Designing a minibinder against a MerR family regulator

The target is a MerR family transcriptional regulator from Pseudomonadota, possibly just one domain of the full protein.

Target sequence: MIEGNPQPLAIASKVLAPDTLSALRRHPYHLVGWRIADRWAFDQPERLRALEAEGEILVLIRLLEQQQIEHEALLDSVEEQRAGMSPTEVLFQRGIELRL

The binder has 65 residues and meets a largely helical site with its second and third helices.

Starting design: MSYKERNEELFRELEEMREEVEDEHIKRNVRKLIKYLRKIAKKDPERTPRYAKLAIKIVKLLINS

The predicted pose of the binder on its target:
Amino acid sequence: MIEGNPQPLAIASKVLAPDTLSALRRHPYHLVGWRIADRWAFDQPERLRALEAEGEILVLIRLLEQQQIEHEALLDSVEEQRAGMSPTEVLFQRGIELRL
Amino acid sequence: MSYKERNEELFRELEEMREEVEDEHIKRNVRKLIKYLRKIAKKDPERTPRYAKLAIKIVKLLINS
């Protein structure tokens, strides 16, 4: 990790319980999923806490689903990204809901 | 097979997995998960199999870790 860049799960670690974070650090989660967790923790910390309170595995399910959707969309959009479209624009153009 | 029947089969699979889990923390969370999925199944039975299949996948990963 380069000093000065946000480390993956840095924001999520301030919101989610340690057991949840431990599971997220392992496969099948990867950088796309960790960025999603940080995004939800930054944008919707109360919503993320509420989901975890309902069940820690529920967070894992929702995050794994979102990771699959966003990762596949980004892999399928190399040409759009090469043309200058940001990852966020790609997801939005494909109608992918980013909020929890 | 109806969505109701498919969902019940998936919930049975989760119940069987829960019974086999030795870790009490995982067992408790799987119980919460099944309760949540049954609530979804009442309101949206057509979308529930997707969540239930993901649930099974995650529980298997947690058991095998």
């Amino acid at each position: 990790m380069i000093e000065g860049n946000p480390q993956p799960l840095a924001i999520a670690s301030k919101v989610l319980a340690p057991d949840t974070l431990s599971a997220l650090r392992r496969h099948p989660y990867h950088l796309v999923g960790w960025r999603i967790a940080d995004r939800w923790a930054f944008d919707q910390p109360e919503r993320l806490r509420a989901l975890e309170a309902e069940g820690e595995i529920l967070v894992l399910i929702r995050l794994l689903e979102q990771q699959q959707i966003e990762h596949e969309a980004l892999l399928d959009s190399v040409e759009e990204q090469r043309a200058g479209m940001s990852p966020t624009e790609v997801l939005f153009q494909r109608g992918i809901e980013l909020r929890l | 097979m109806s969505y109701k029947e498919r969902n019940e089969e998936l919930f049975r699979e989760l119940e069987e997995m829960r019974e086999e889990v030795e870790d009490e923390h995982i067992k408790r969370n799987v119980r919460k998960l099944i309760k949540y999925l049954r609530k979804i199944a009442k309101k949206d039975p057509e979308r529930t199999p997707r969540y239930a299949k993901l649930a099974i996948k995650i529980v298997k990963l947690l058991i095998n870790s």

The site centers on a hydrophobic patch made of the target's Ile57, Leu58, Leu60, Ile61 and Leu64. Around it lie the acidic Asp19, Glu54, Glu56 and Glu65, and a loop carrying Arg26 and Pro28.

Every structure and outcome here is a computer prediction, and none is a laboratory measurement. Each trial makes one mutation in the parent, meaning the best design so far, and is compared with it.

Q: What does p.Leu62Ala do, near the end of the binder's third helix?

A: The variant is predicted to bind worse. Leu62 rests against the target's Ile57, and with alanine the model finds no reliable placement for the binder. A methyl group is probably too short to cover that hydrophobic surface.

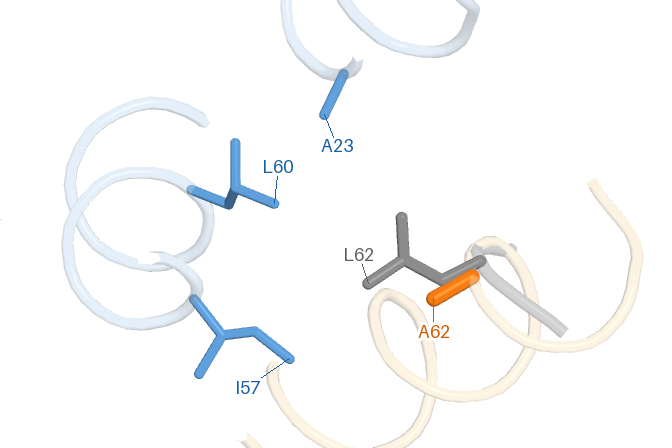
The p.Leu62Ala mutation near target Ala23, Ile57 and Leu60, with the old side chain in gray, the new one in orange and target residues in blue. Throughout, dashed lines are the polar contacts of just the one model drawn; the text counts only contacts that most of the models share.

Q: How does p.Lys32Glu, a charge reversal in the second helix, fare?

A: The modelled interface deteriorates. Lys32 only grazes the target's Ala53, Glu54 and Gly55, yet glutamate leaves the binding position uncertain. A negative charge may be unwelcome so close to target Glu54.

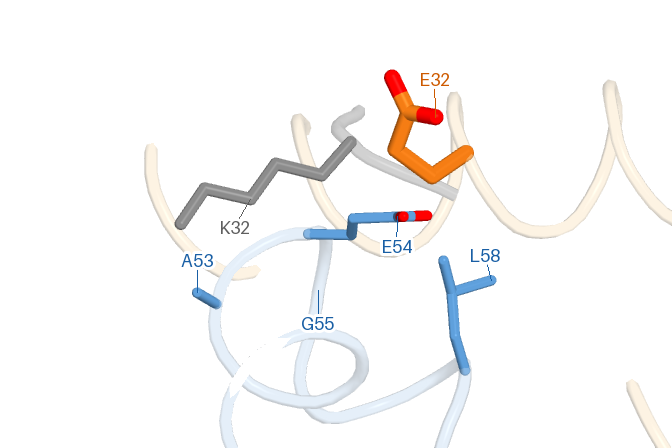
The p.Lys32Glu mutation beside target Ala53, Glu54, Gly55 and Leu58.

Q: What happens with p.Leu62Asn?

A: This mutation is predicted to be damaging. Asparagine is close to leucine in size, but it offers a polar amide where the parent lays hydrocarbon against target Ile57. No dependable complex emerges, suggesting that size alone is insufficient.

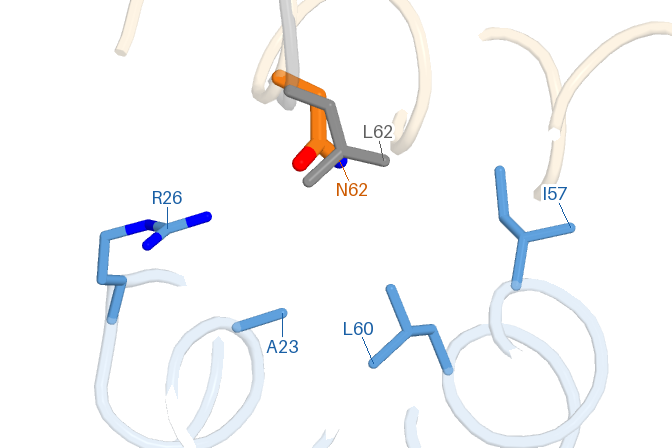
The p.Leu62Asn mutation with target Ala23, Arg26, Ile57 and Leu60.

Q: What about p.Leu33Tyr in the second helix?

A: The variant is far less likely to bind, by the model. Leu33 nestles against target Ile57 and Ile61, whereas the tyrosine version has no settled position. Its large, rigid ring may not fit between the helices.

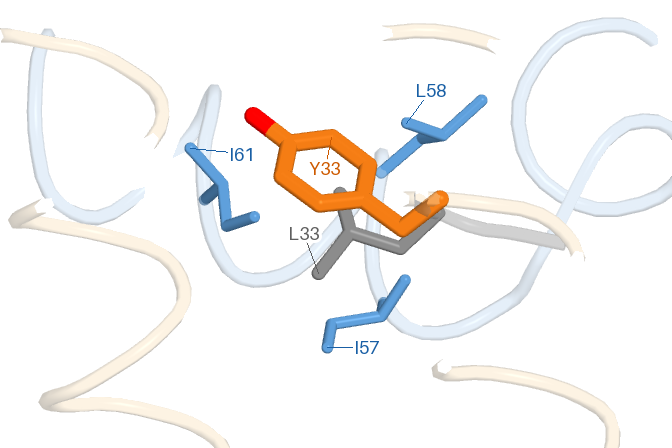
The p.Leu33Tyr mutation opposite target Ile57, Leu58 and Ile61.

Q: How does the same helix respond to p.His25Tyr?

A: Predicted binding is worse. His25 hydrogen bonds to the target's Asp19 and Glu56, and with tyrosine the model is unsure where the binder sits. A single hydroxyl on a longer side chain probably cannot serve both carboxylates as histidine does.

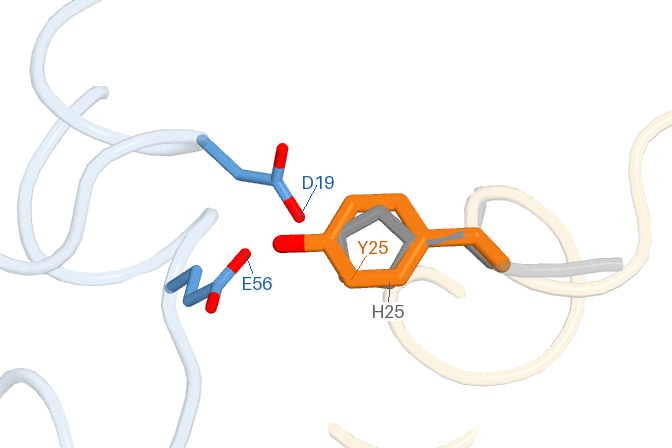
The p.His25Tyr variant laid onto the parent's pose, with target Asp19 and Glu56.

Q: What is the effect of p.Ile58Tyr in the third helix?

A: The modelled interface gets worse. The binder's Ile58 sits in the middle of the patch, touching target Leu60, Ile61 and Leu64. Tyrosine yields no trustworthy arrangement, perhaps because it crowds these residues and brings a hydroxyl into nonpolar surroundings.

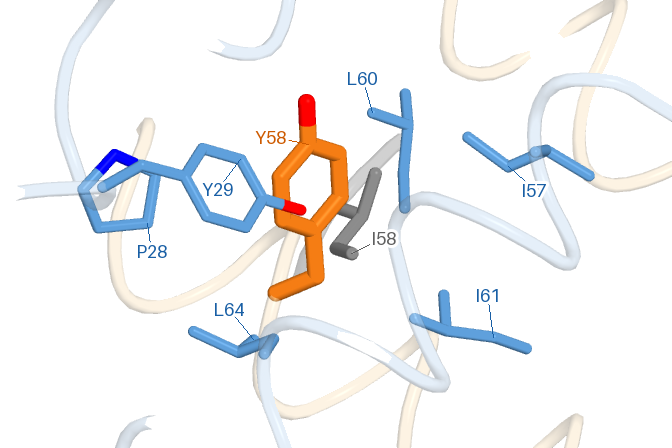
The p.Ile58Tyr mutation among target Pro28, Tyr29, Ile57, Leu60, Ile61 and Leu64.

Q: What does p.Asn29Asp do in the second helix?

A: It is predicted to bind worse. The binder's Asn29 hydrogen bonds to the backbone of target Glu56 and leans on Ile57. Aspartate keeps the shape but adds a negative charge, and the placement becomes uncertain. That charge may be hard to accommodate on so short a side chain.

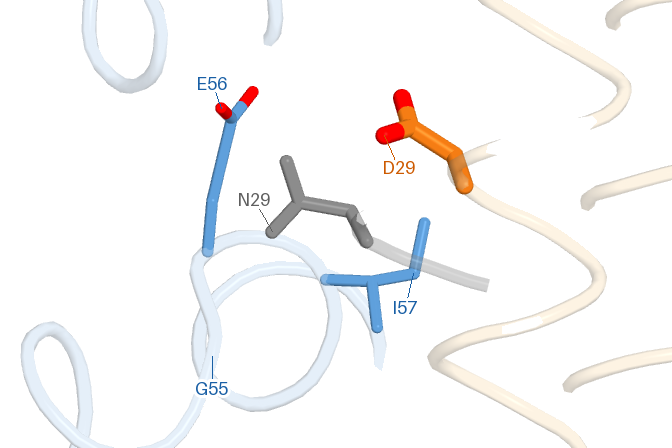
The p.Asn29Asp mutation beside target Gly55, Glu56 and Ile57.

Q: And p.Asn29His?

A: This is predicted to be severely damaging. Histidine can form hydrogen bonds, but the model no longer docks the binder convincingly. The ring may be unable to meet the backbone of target Glu56 at a suitable angle.

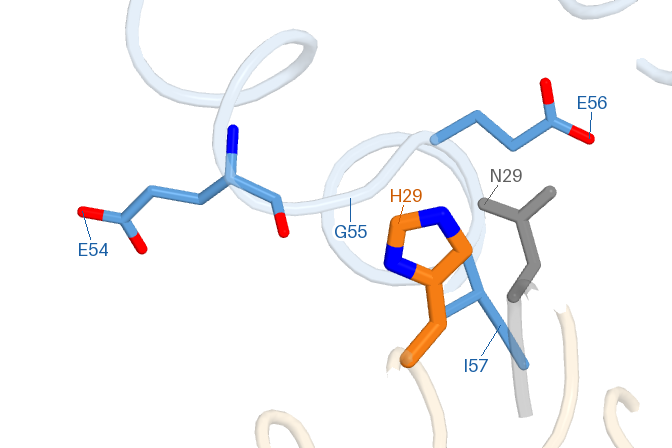
The p.Asn29His mutation with target Glu54, Gly55, Glu56 and Ile57.

Q: What comes of p.Asn29Gln?

A: The variant is predicted to bind far better and becomes the parent. Glutamine keeps the hydrogen bond to the backbone of target Glu56 and the contact with Ile57, and now packs against Glu56 too. Elsewhere, binder Lys32 gains a hydrogen bond to the backbone of target Ala53, and binder Leu62 reaches target Leu60, although binder Leu33 loses target Ile61. The extra methylene plausibly lets the helix settle more comfortably while keeping its polar anchor.

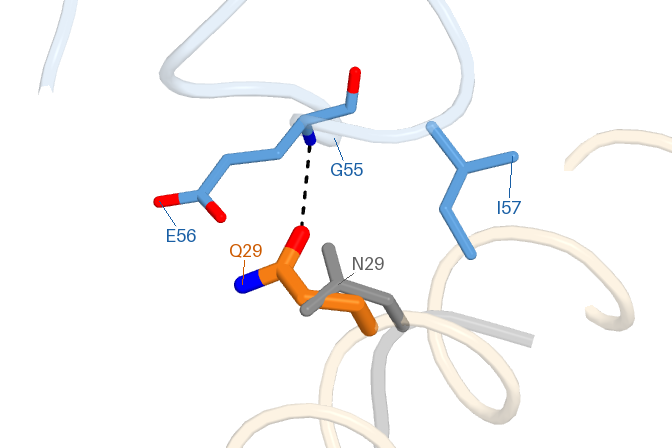
The p.Asn29Gln mutation next to target Gly55, Glu56 and Ile57.

Q: How does p.Gln29Met compare?

A: The modelled interface deteriorates sharply, and the binder's position is left unresolved. Methionine has similar length and flexibility but cannot reproduce glutamine's hydrogen bond to the backbone of target Glu56. Reach apparently helps only with a polar tip.

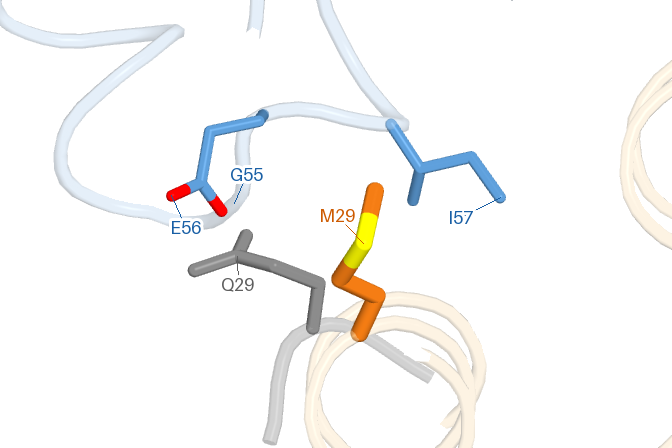
The p.Gln29Met mutation facing target Gly55, Glu56 and Ile57.

Q: What does the model make of p.Leu33Lys?

A: The variant is less likely to bind, by the model. Lysine trades leucine's contact with target Ile57 for one with Ile61 and a salt bridge to Glu65, and the binder shifts. Its Gln29 stops packing on target Glu56 but touches Gly55 and gains hydrogen bonds to Glu56 and the Ile57 backbone. Binder His25 and Lys32 lose their hydrogen bonds to target Asp19 and Ala53, respectively. The salt bridge seems not to repay this disruption.

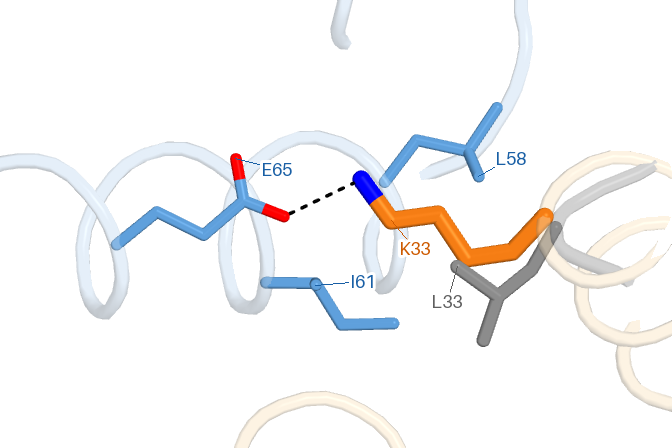
The p.Leu33Lys mutation with target Leu58, Ile61 and Glu65, the old binder laid onto the new pose.

Q: What follows from p.Leu62Phe?

A: Predicted binding weakens. Phenylalanine keeps target Leu60 but lets go of Ile57, and binder Leu61 leaves target Pro28. There are gains, as binder Leu33 touches target Ile61, Leu54 touches target Leu64, and Tyr51 hydrogen bonds to target Glu65. Even so, leucine's branched shape seems to fit better than a flat ring.

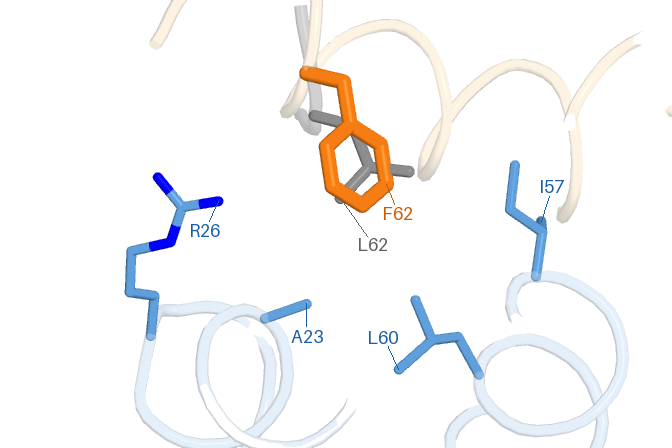
The p.Leu62Phe mutation near target Ala23, Arg26, Ile57 and Leu60.

Q: How does p.Lys39Arg, in the second helix, turn out?

A: It is predicted to be tolerated, with no clear gain, so the parent stays. Lysine only brushes target Glu54, while arginine forms a salt bridge with it. Ion pairs at an interface's edge compete with water, which may explain the small effect.

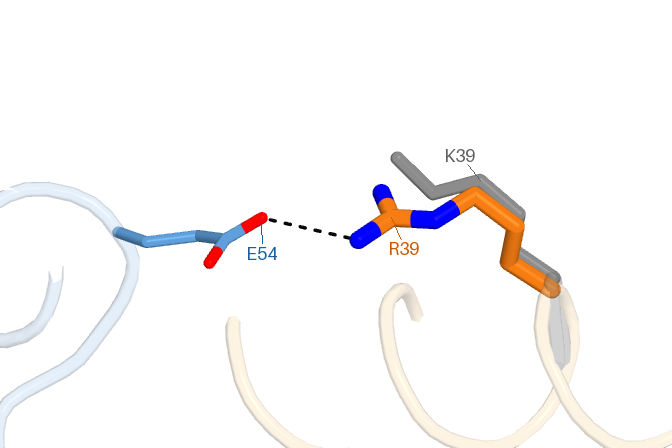
The p.Lys39Arg mutation beside target Glu54.

Q: What is the outcome of p.Leu62Asp?

A: The variant is predicted to bind much worse. Aspartate forms a salt bridge with target Arg26 but abandons Ile57 and Leu60, and binder Lys32 loses its hydrogen bond to the target's Ala53 backbone. As with the other replacements here, leucine's hydrophobic fit appears hard to replace.

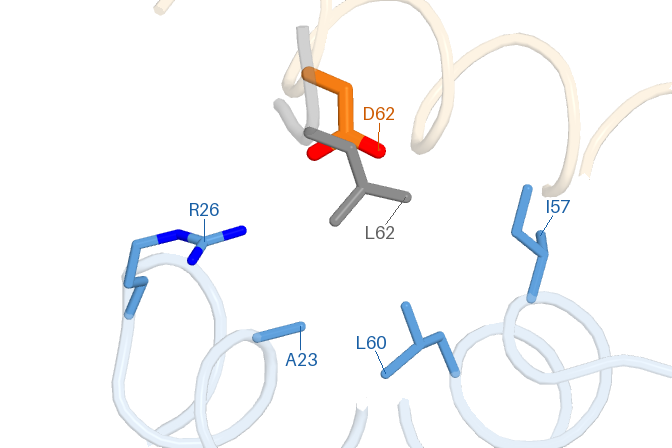
The p.Leu62Asp mutation with target Ala23, Arg26, Ile57 and Leu60.

Q: What does p.Lys57Arg do in the third helix?

A: Predicted binding is about the same, and the mutation is not kept. The binder's Lys57 has no consistent partner, and arginine only skims target Pro28 and Leu64. Binder Arg50 also gains packing against target Glu65. These peripheral contacts seem to matter little.

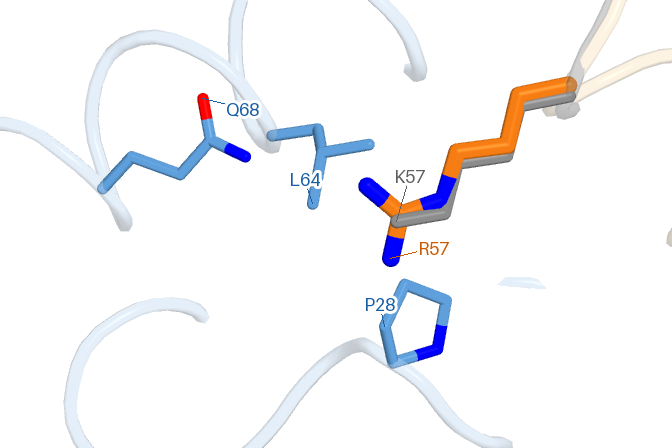
The p.Lys57Arg mutation near target Pro28, Leu64 and Gln68.

Q: How about p.Gln29Glu?

A: The modelled interface is comparable, and glutamine stays. Glutamate retains the backbone hydrogen bond to target Glu56 and the packing on Glu56 and Ile57. It also puts a negative charge near Glu56, and binder Lys32 loses its bond to target Ala53. Given the aspartate result, a polar side chain of this length may matter more than neutrality.

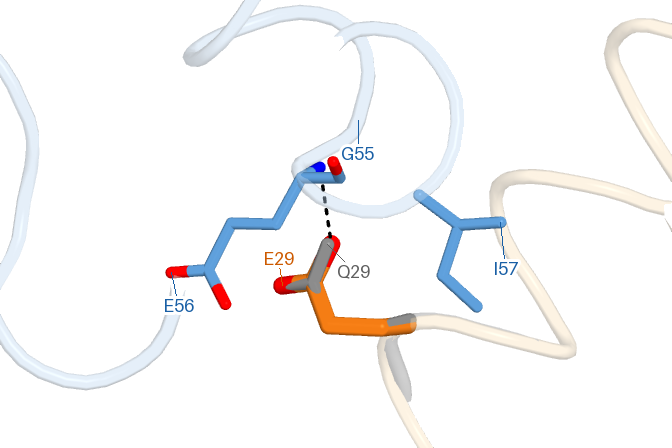
The p.Gln29Glu mutation next to target Gly55, Glu56 and Ile57.

Q: What happens with p.Ala55Gly in the third helix?

A: The modelled interface improves, and this variant becomes the parent. Both residues make only marginal contact with target Ile61, so the local contacts do not explain the gain. Elsewhere, binder Tyr51 hydrogen bonds to target Glu65 and binder Ile58 reaches target Ile57, while Leu62 loses target Leu60. Glycine usually destabilizes helices, but removing the methyl group may let this one seat differently.

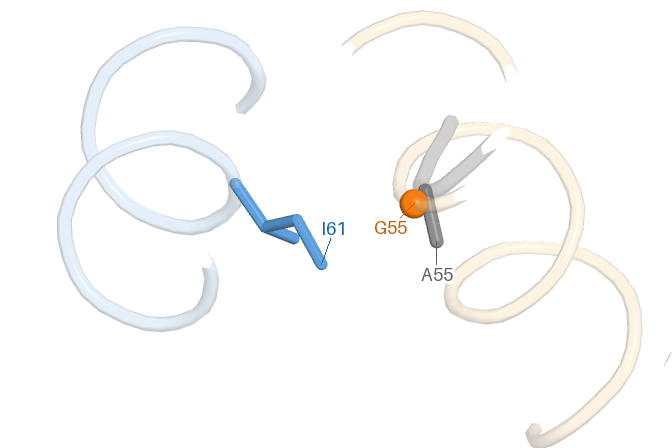
The p.Ala55Gly mutation opposite target Ile61.

Q: What is the result of p.Lys57Met?

A: Predicted binding is essentially unchanged, and the parent stands. Methionine packs against target Leu64, which lysine only grazes in this parent. As with arginine, extra contact from this rim position seems to add little.

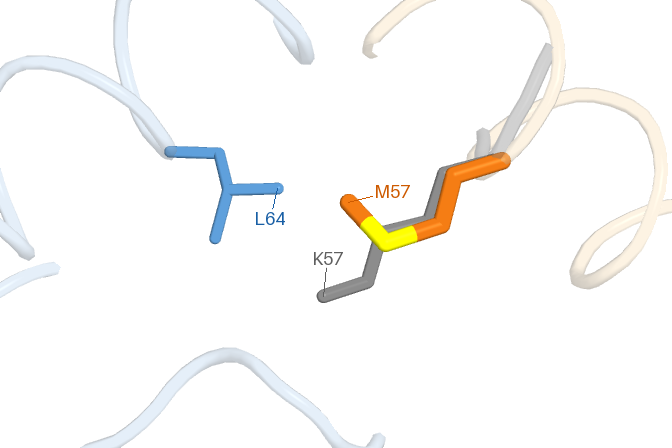
The p.Lys57Met mutation beside target Leu64.

The best design carries p.Asn29Gln and p.Ala55Gly. It is predicted to bind far better than the starting design, and the model is confident in its interface.

Final design: MSYKERNEELFRELEEMREEVEDEHIKRQVRKLIKYLRKIAKKDPERTPRYAKLGIKIVKLLINS

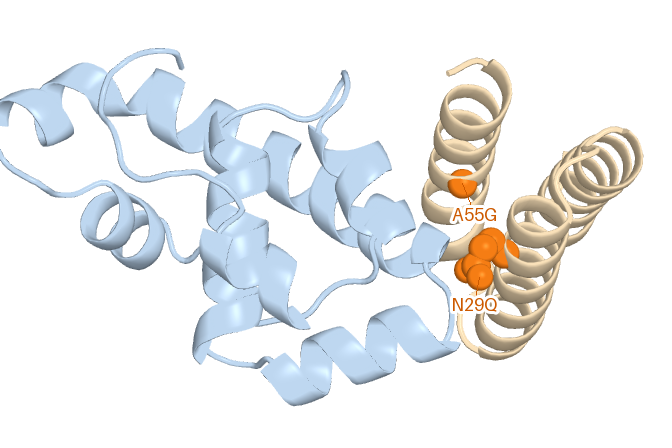
The whole final complex, with the target in pale blue, the binder in pale orange and side chains that differ from the start as orange spheres.

The predictions favor a binder that covers the target's hydrophobic patch with branched aliphatic side chains. Binder Ile58 contacts target Ile57, Leu60, Ile61 and Leu64, while Leu33 and Leu62 also press on target Ile57. Aromatic rings are disfavored at all three positions, as are charges at 33 and 62, even when they make salt bridges. Binder position 62 also fares poorly with alanine or asparagine. Binder Tyr36, Leu54 and Leu61 extend the packing, though none is tested.

At the polar border, the model prefers histidine to tyrosine at binder position 25, facing target Asp19 and Glu56. Position 29 does best with a flexible, polar side chain long enough to meet the Glu56 backbone comfortably: glutamine, or about equally glutamate. Shorter, ring-shaped and nonpolar choices do worse. Lysine is preferred to glutamate at 32, and glycine to alanine at 55. Binder Lys39 and Arg50 pair with target Glu54 and Glu65 in the final design, and Tyr51 hydrogen bonds to Glu65, but the changes tried at rim positions 39 and 57 bring no predicted benefit.